The starting design is a 65-residue helical minibinder that lays its second and third helices against a VapC family toxin from a type II toxin-antitoxin system of FCB group bacteria.

Target: MNAFFDSSALVKRYIEEDGRERVINIFEEASAIGVSVICFPEVISAFCRLQREGNLDKPQYERIKGDMIADFEDFFISAITPQVRGCVTRLLETYSLRAMDALHLGSAIEWQTDTFVSGDKRQIIAAQNEGLDVLDVQSE

Starting design: NEEVIRKSVALAREVAAKYPKGSLKEIVRRAIKRIIKPLPEEEQLPVHQAAFPEVVERARKLLAQ

The predicted pose of the binder on its target:
């Protein structure tokens, strides 16, 4: 099964929080893992914020960054192709999504993922309306 | 195809040693990606999907030794 992660779901691989077990299970079962080209900087940005807020120390951040670099070597990274851009445009015209949310979902659609993995309610609702199989990492 | 499968299985021990906490499928994904990296980008996912089941099966036997 091919699994496409948005940033909200992928962060749970690297830090202990609710929904992490679901993400780990998908990593163990998936044949291919896909992410948007913007996913890496978004996840780094989230961890940099946690560090600035005092919720992540420097050694933890460095370990997470190293783990991410290693993981991303085996991901299929979806570029912003003309097809992805067209899909993103339609999604933004149809649903109340932020631009980067539509980029994750549009990339997943064009990659023809079997499962879209997300913790973002807006993306999950839009993905379900598009007919995707969705795994909600916030649902326990 | 068979060339990708054989090379990926041969790489599996090295990947497993470098990634000791990885599951079998995680190890196989890393091995296949390294082998298919030189292919044109549009060929990579189809080749990966075609090879994946056989590489998993052969790597399971290899790493069980």
């Amino acid at each position: 099964m091919n699994a496409f992660f948005d940033s909200s779901a992928l962060v749970k691989r690297y830090i202990e929080e609710d929904g992490r077990e679901r993400v780990i299970n998908i990593f163990e079962e998936a044949s291919a893992i896909g992410v948007s080209v913007i996913c890496f900087p978004e996840v780094i940005s989230a961890f940099c914020r946690l560090q600035r807020e005092g919720n992540l120390d420097k050694p933890q951040y460095e370990r997470i960054k190293g783990d991410m670099i290693a993981d991303f070597e085996d991901f299929f990274i979806s570029a912003i192709t003309p097809q992805v851009r067209g899909c993103v445009t339609r999604l933004l015209e149809t649903y109340s999504l932020r631009a980067m949310d539509a980029l994750h979902l549009g990339s997943a659609i064009e990659w023809q993922t079997d499962t879209f993995v997300s913790g973002d309610k807006r993306q999950i609702i839009a993905a379900q309306n598009e007919g995707l199989d969705v795994l909600d990492v916030q649902s326990e | 195809n068979e060339e990708v499968i054989r090379k990926s299985v041969a790489l599996a021990r090295e990947v497993a040693a470098k990634y000791p906490k990885g599951s079998l499928k995680e190890i196989v994904r890393r091995a296949i990606k390294r082998i298919i990296k030189p292919l044109p980008e549009e060929e990579q996912l189809p080749v990966h999907q075609a090879a994946f089941p056989e590489v998993v099966e052969r790597a399971r036997k290899l790493l069980a030794q």

All structures and outcomes here are computed predictions, and none has been measured.

On helix 2, binder K25, E26, R29 and R30 form salt bridges with target E29, R13, D74 and D71, respectively. On helix 3, binder L45 and H48 rest against target F76. Each mutant is built from the best design so far, called the template, and compared with it. Substitutions always refer to the binder.

Problem: What happens with Y19N, in a loop, and E26A, in helix 2?

Solution: The mutant ranks far worse and has no reliable pose. Y19 only grazes the target, whereas E26 pairs with target R13 and touches F27. Alanine cannot keep that salt bridge, though either substitution could be responsible.

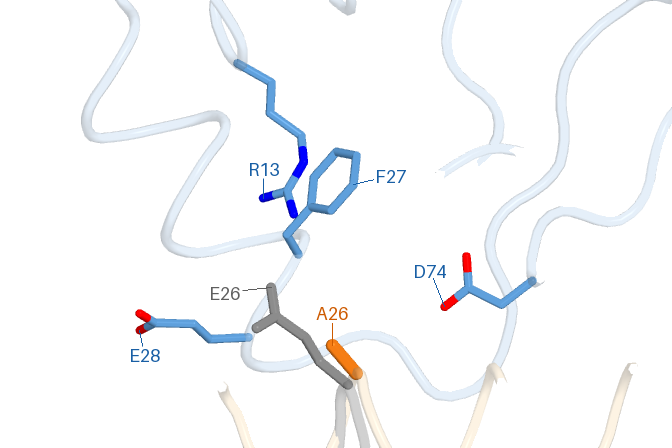
E26A is overlaid on the template's pose near target R13 and F27, with the old side chain gray, the new one orange and target residues blue. Only one of the repeated predictions is pictured each time, with dashes for its possible hydrogen bonds; the discussion ignores those that don't recur across predictions.

Problem: How do L45K and V47I fare in helix 3?

Solution: The pair is predicted to boost binding and becomes the template. Like leucine, K45 lies against target F76 and W111, but its amine adds hydrogen bonds to the backbone of W111 and Q112. Position 47 makes no steady contact either way, so lysine is the likelier contributor.

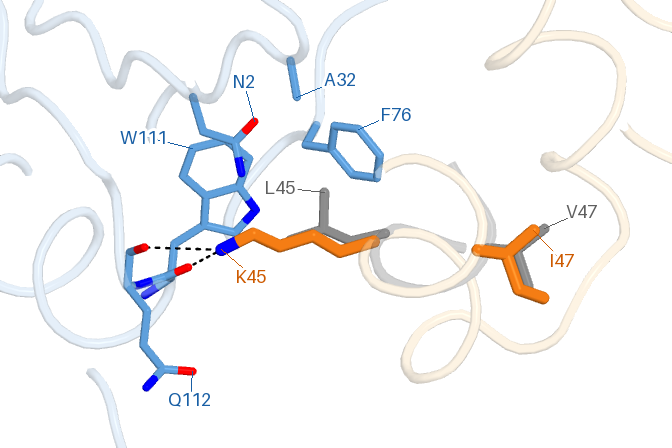
L45K and V47I are shown with target F76, W111 and Q112.

Problem: What about E26R with F52I in helix 3?

Solution: Predicted binding diminishes sharply. R26 finds target D71, but places a positive charge beside target R13, and binder K25 loses its salt bridge. I52 still touches target S31, making the charge reversal the stronger suspect.

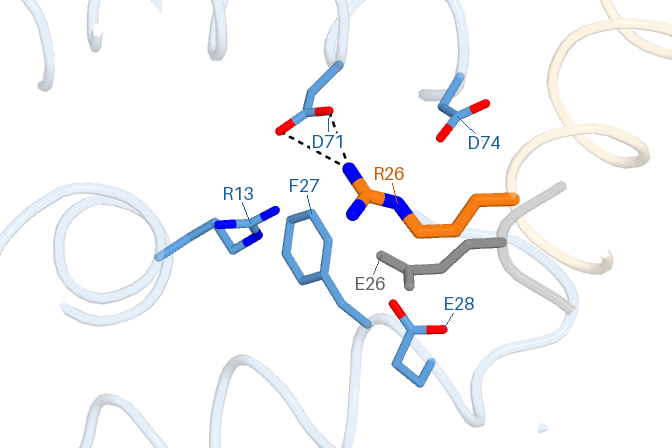
E26R is shown near target R13 and D71.

Problem: What follows from K25D in helix 2 and K45Y in helix 3?

Solution: The ranking hardly moves, and the template stays. D25 gives up the salt bridge to target E29. Y45 still covers target F76 and W111, trading backbone hydrogen bonds for one to N2. Binder R34 gains a salt bridge to target D74, so gains and losses may cancel.

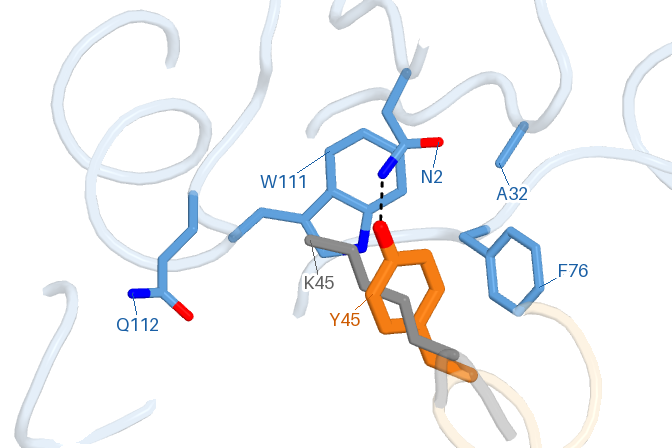
K45Y is shown with target N2, F76 and W111.

Problem: How does helix 2 respond to E26D and R30H?

Solution: This mutant ranks worse. The shorter D26 keeps its pairing with target R13 but no longer touches F27. H30 hydrogen-bonds to target D74, yet the largely neutral ring loses arginine's salt bridges to D71 and D74, a plausible cost.

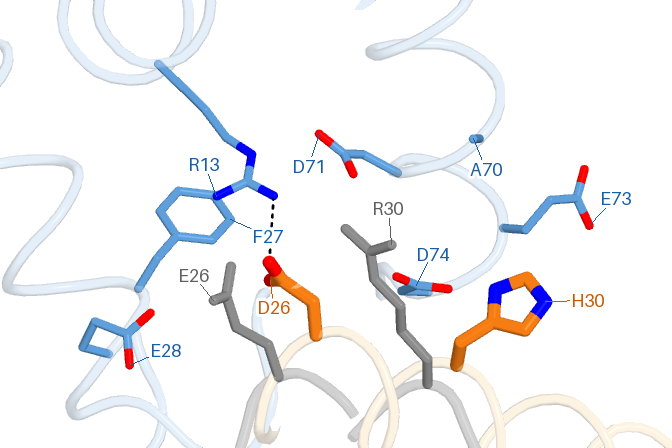
R30H and E26D are shown with target R13, D71 and D74.

Problem: Suppose E26D comes with H48R in helix 3 instead?

Solution: The substitutions are predicted to diminish binding greatly, leaving the pose uncertain. H48 fits against target A32 and F76 and hydrogen-bonds to the S31 backbone. Since the previous D26 mutant keeps a pose, a long, charged arginine may suit this site poorly.

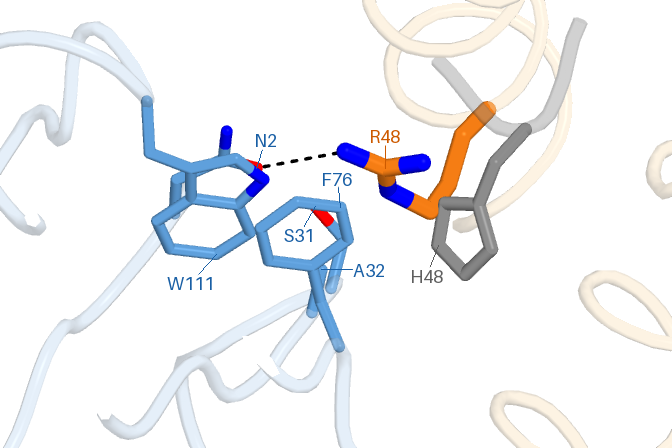
H48R is shown near target S31, A32 and F76.

Problem: What do the aromatic substitutions E26F and H48Y do?

Solution: Together they rank worse. F26 loses the salt bridge to target R13 and merely brushes D74. Y48 keeps histidine's contacts and adds packing against target S31, which points to position 26 as the trouble.

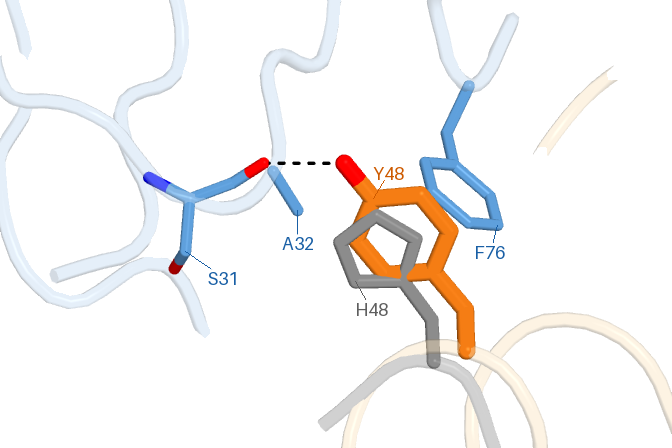
H48Y is shown with target S31, A32 and F76.

Problem: And if H48Y is paired with G22D, in the loop before helix 2?

Solution: Now the mutant ranks better, and both substitutions enter the template. Y48 again sits against target S31, A32 and F76, this time with binder E26 intact. Binder K37 also gains a salt bridge to target E73. D22 has no steady target contact, although an indirect contribution is possible.

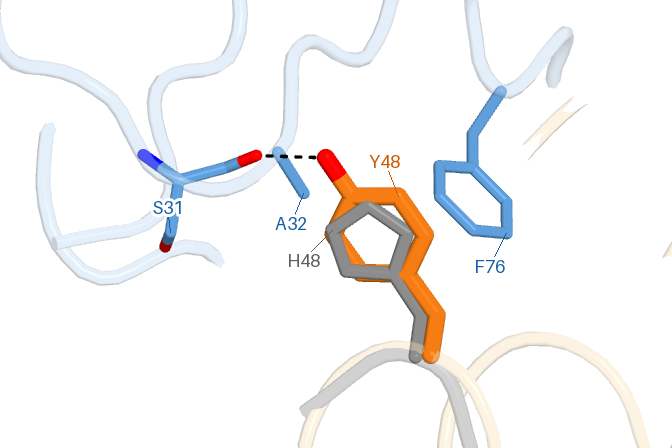
H48Y is shown beside target S31, A32 and F76.

Problem: What comes of K33E in helix 2 with Y48H?

Solution: The ranking falls steeply. E33 loses lysine's contact with target F76 and its hydrogen bond to the F75 backbone, leaving an acid beside acidic D74. The smaller ring at 48 also loses contact with F76, so both changes may hurt.

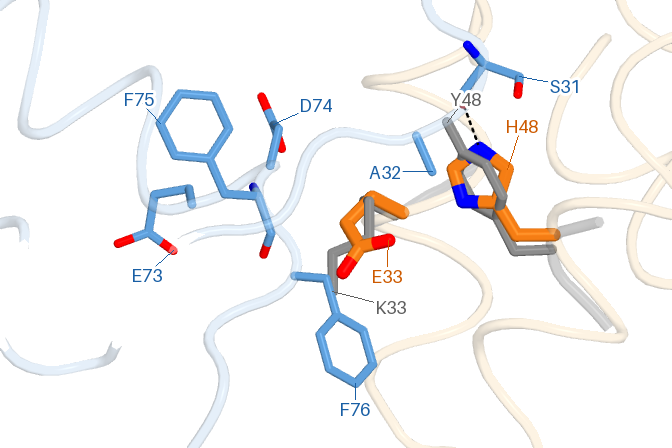
K33E and Y48H are shown with target S31, D74, F75 and F76.

Problem: Do R34K in helix 2 and Q49N in helix 3 matter?

Solution: Predicted binding is essentially unchanged, so neither is kept. K34 preserves the positive charge and the salt bridge to target D74. N49 hydrogen-bonds to target N2, which glutamine only skims, without evident benefit.

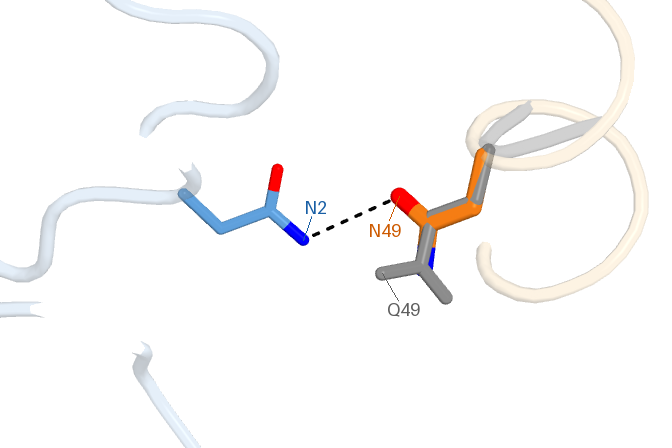
Q49N is shown beside target N2.

Problem: What is the effect of S23R, in the loop, with K33D?

Solution: The pair ranks much worse, with no dependable placement. Bulky arginine replaces a small serine lying against target E28. Aspartate at 33 is short and negative, probably a poor substitute for a lysine that stretches past target D74 to F76.

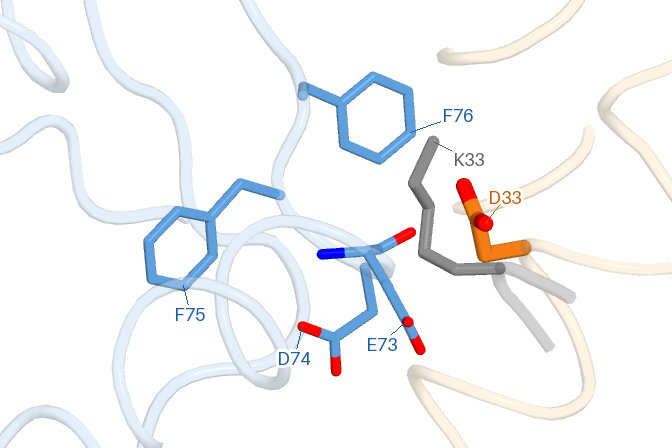
K33D is shown near target D74, F75 and F76.

Problem: How do two methionines, Y19M and R30M, compare?

Solution: They are predicted to diminish binding severely, and the pose is unresolved. Y19 only grazes target A70, but R30 bridges target D71 and D74. Methionine offers length without the charge those acids seem to favor.

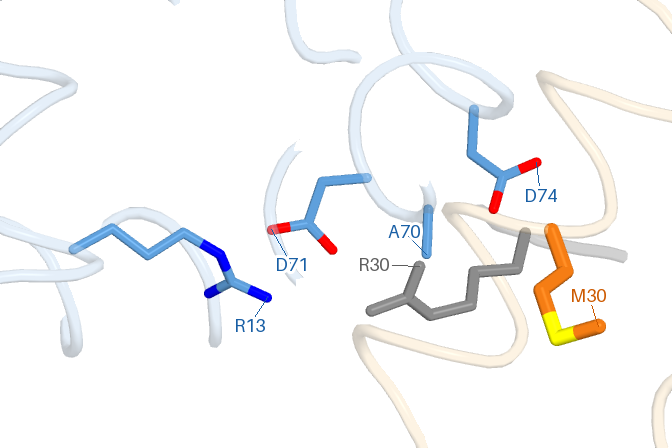
R30M is overlaid on the template's pose near target D71 and D74.

Problem: What if helix 2 carries R30L and K33Q?

Solution: This mutant ranks far below the template and cannot be placed with confidence. Both substitutions remove positive charge next to target D74, which likely spoils the match to this acidic patch.

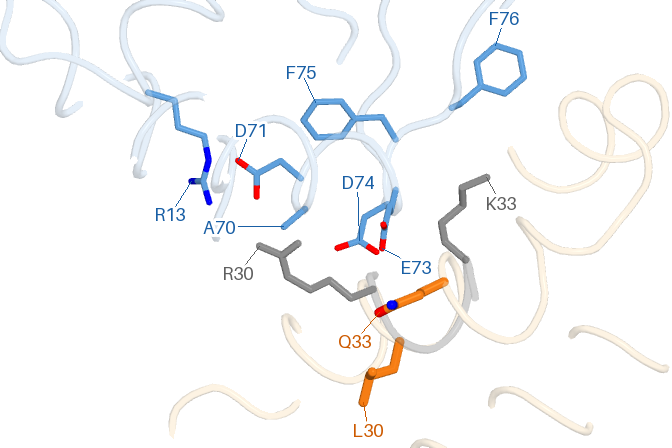
K33Q and R30L are shown near target D71, D74 and F76.

Problem: What happens when Y19F and Y48F each remove a hydroxyl?

Solution: The change is predicted to boost binding and gives a new template. F19 settles against target A70. F48 loses the hydrogen bond to target S31 but keeps the packing on S31, A32 and F76, while binder R29 picks up a bond to the S31 backbone. Nonpolar rings appear to suit these sites, though their separate contributions are unknown.

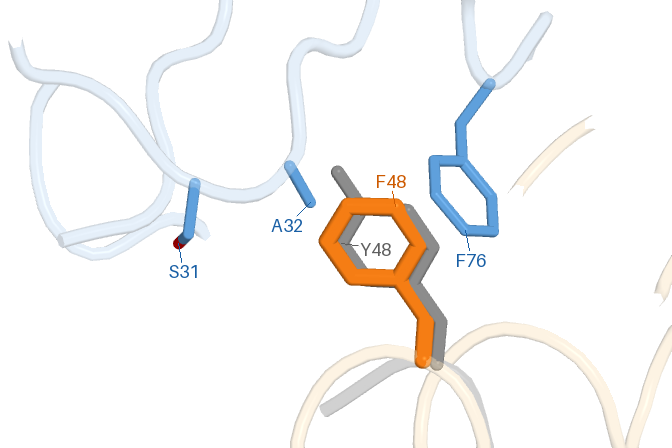
Y48F is shown with target S31, A32 and F76.

Problem: How does F19V fare alongside Q49N?

Solution: It ranks far worse. The small V19 loses contact with target A70, and binder R34 loses its salt bridge. N49 bonds to target N2, as it does in the earlier neutral mutant, so the missing ring is the likelier cause.

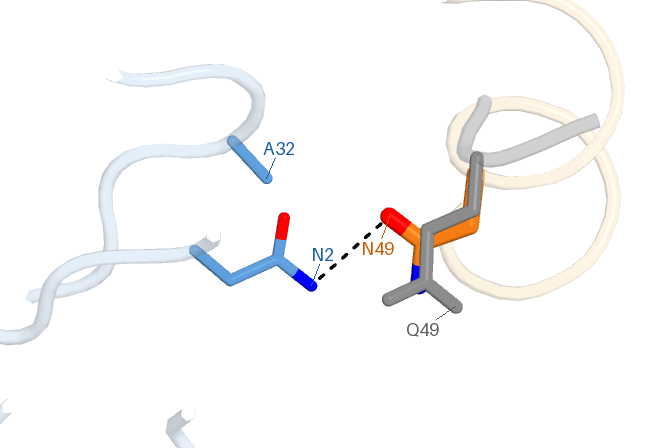
Q49N is shown near target N2 and A32.

Problem: What do K45W and F48I do to helix 3?

Solution: Predicted binding drops heavily, and no trustworthy pose emerges. Tryptophan lacks the flexible amine that reaches the backbone of target W111 and Q112, and branched isoleucine may cover A32 and F76 less well than a flat ring.

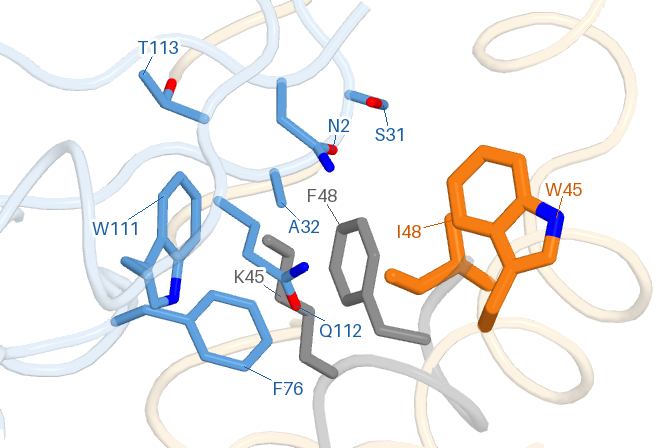
K45W and F48I are overlaid on the template's pose near target A32, F76, W111 and Q112.

Problem: What about R34E in helix 2 with Q44V in helix 3?

Solution: The result ranks much worse, its position on the target unclear. Q44 has only a glancing contact with target F76. R34 pairs with target D74, so glutamate there probably turns attraction into repulsion.

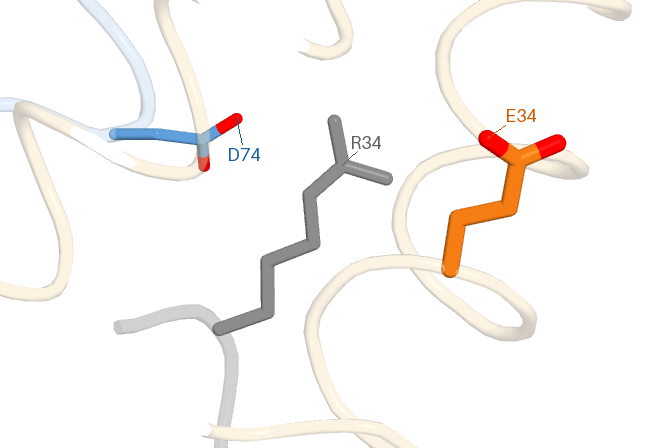
R34E is overlaid on the template's pose beside target D74.

Problem: How do R29M and R30Y affect helix 2?

Solution: They are predicted to diminish binding greatly, with no convincing pose. R29 donates hydrogen bonds to the backbone of target F27, A30 and S31, which methionine's side chain cannot do. Tyrosine likewise cannot replace R30's salt bridges to target D71 and D74.

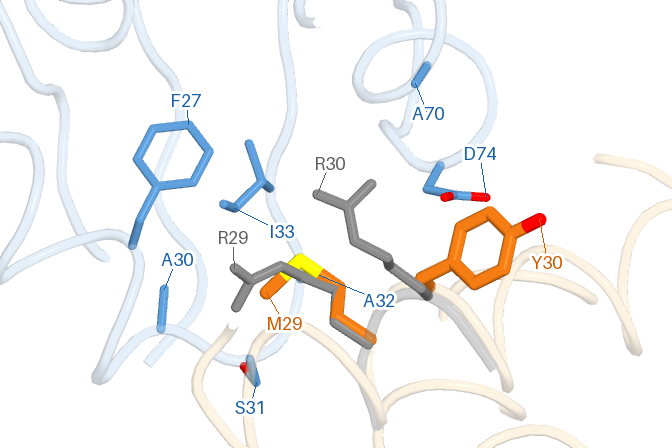
R29M and R30Y are overlaid on the template's pose near target F27, A30, S31 and D74.

The best design carries Y19F, G22D, L45K, V47I and H48F. It ranks far better than the start, and its predicted interface is confident.

Final design: NEEVIRKSVALAREVAAKFPKDSLKEIVRRAIKRIIKPLPEEEQKPIFQAAFPEVVERARKLLAQ

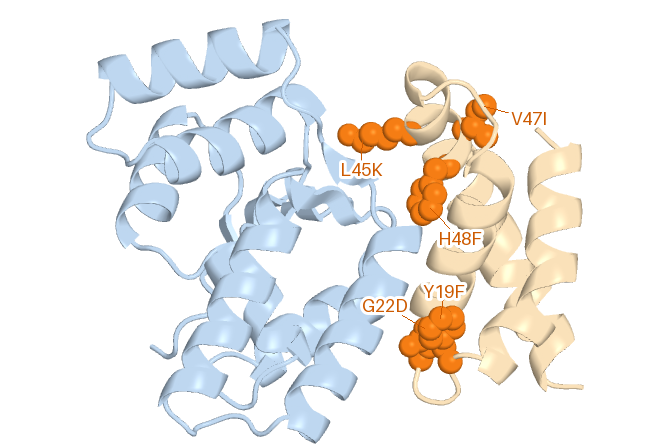
The final complex shows the target in pale blue and the binder in pale orange, with side chains that differ from the start as orange spheres.

The predictions favor a helix 2 that matches the target's charges: binder E26 facing target R13, and R30, K33 and arginine or lysine at 34 facing the acidic patch around target D74. Binder R29 anchors to the target backbone from F27 to S31. Elsewhere, they favor phenylalanine at 19 against target A70, an aromatic ring at 48 over target S31, A32 and F76, and lysine at 45 reaching the backbone of target W111 and Q112, although tyrosine seems tolerated there.

The predictions disfavor mutants that replace E26, strip positive charge from 29 or 30, put acids at 33 or 34, or lose the rings at 19 or 48. Because every mutant carries paired substitutions, these preferences for individual positions remain inferences.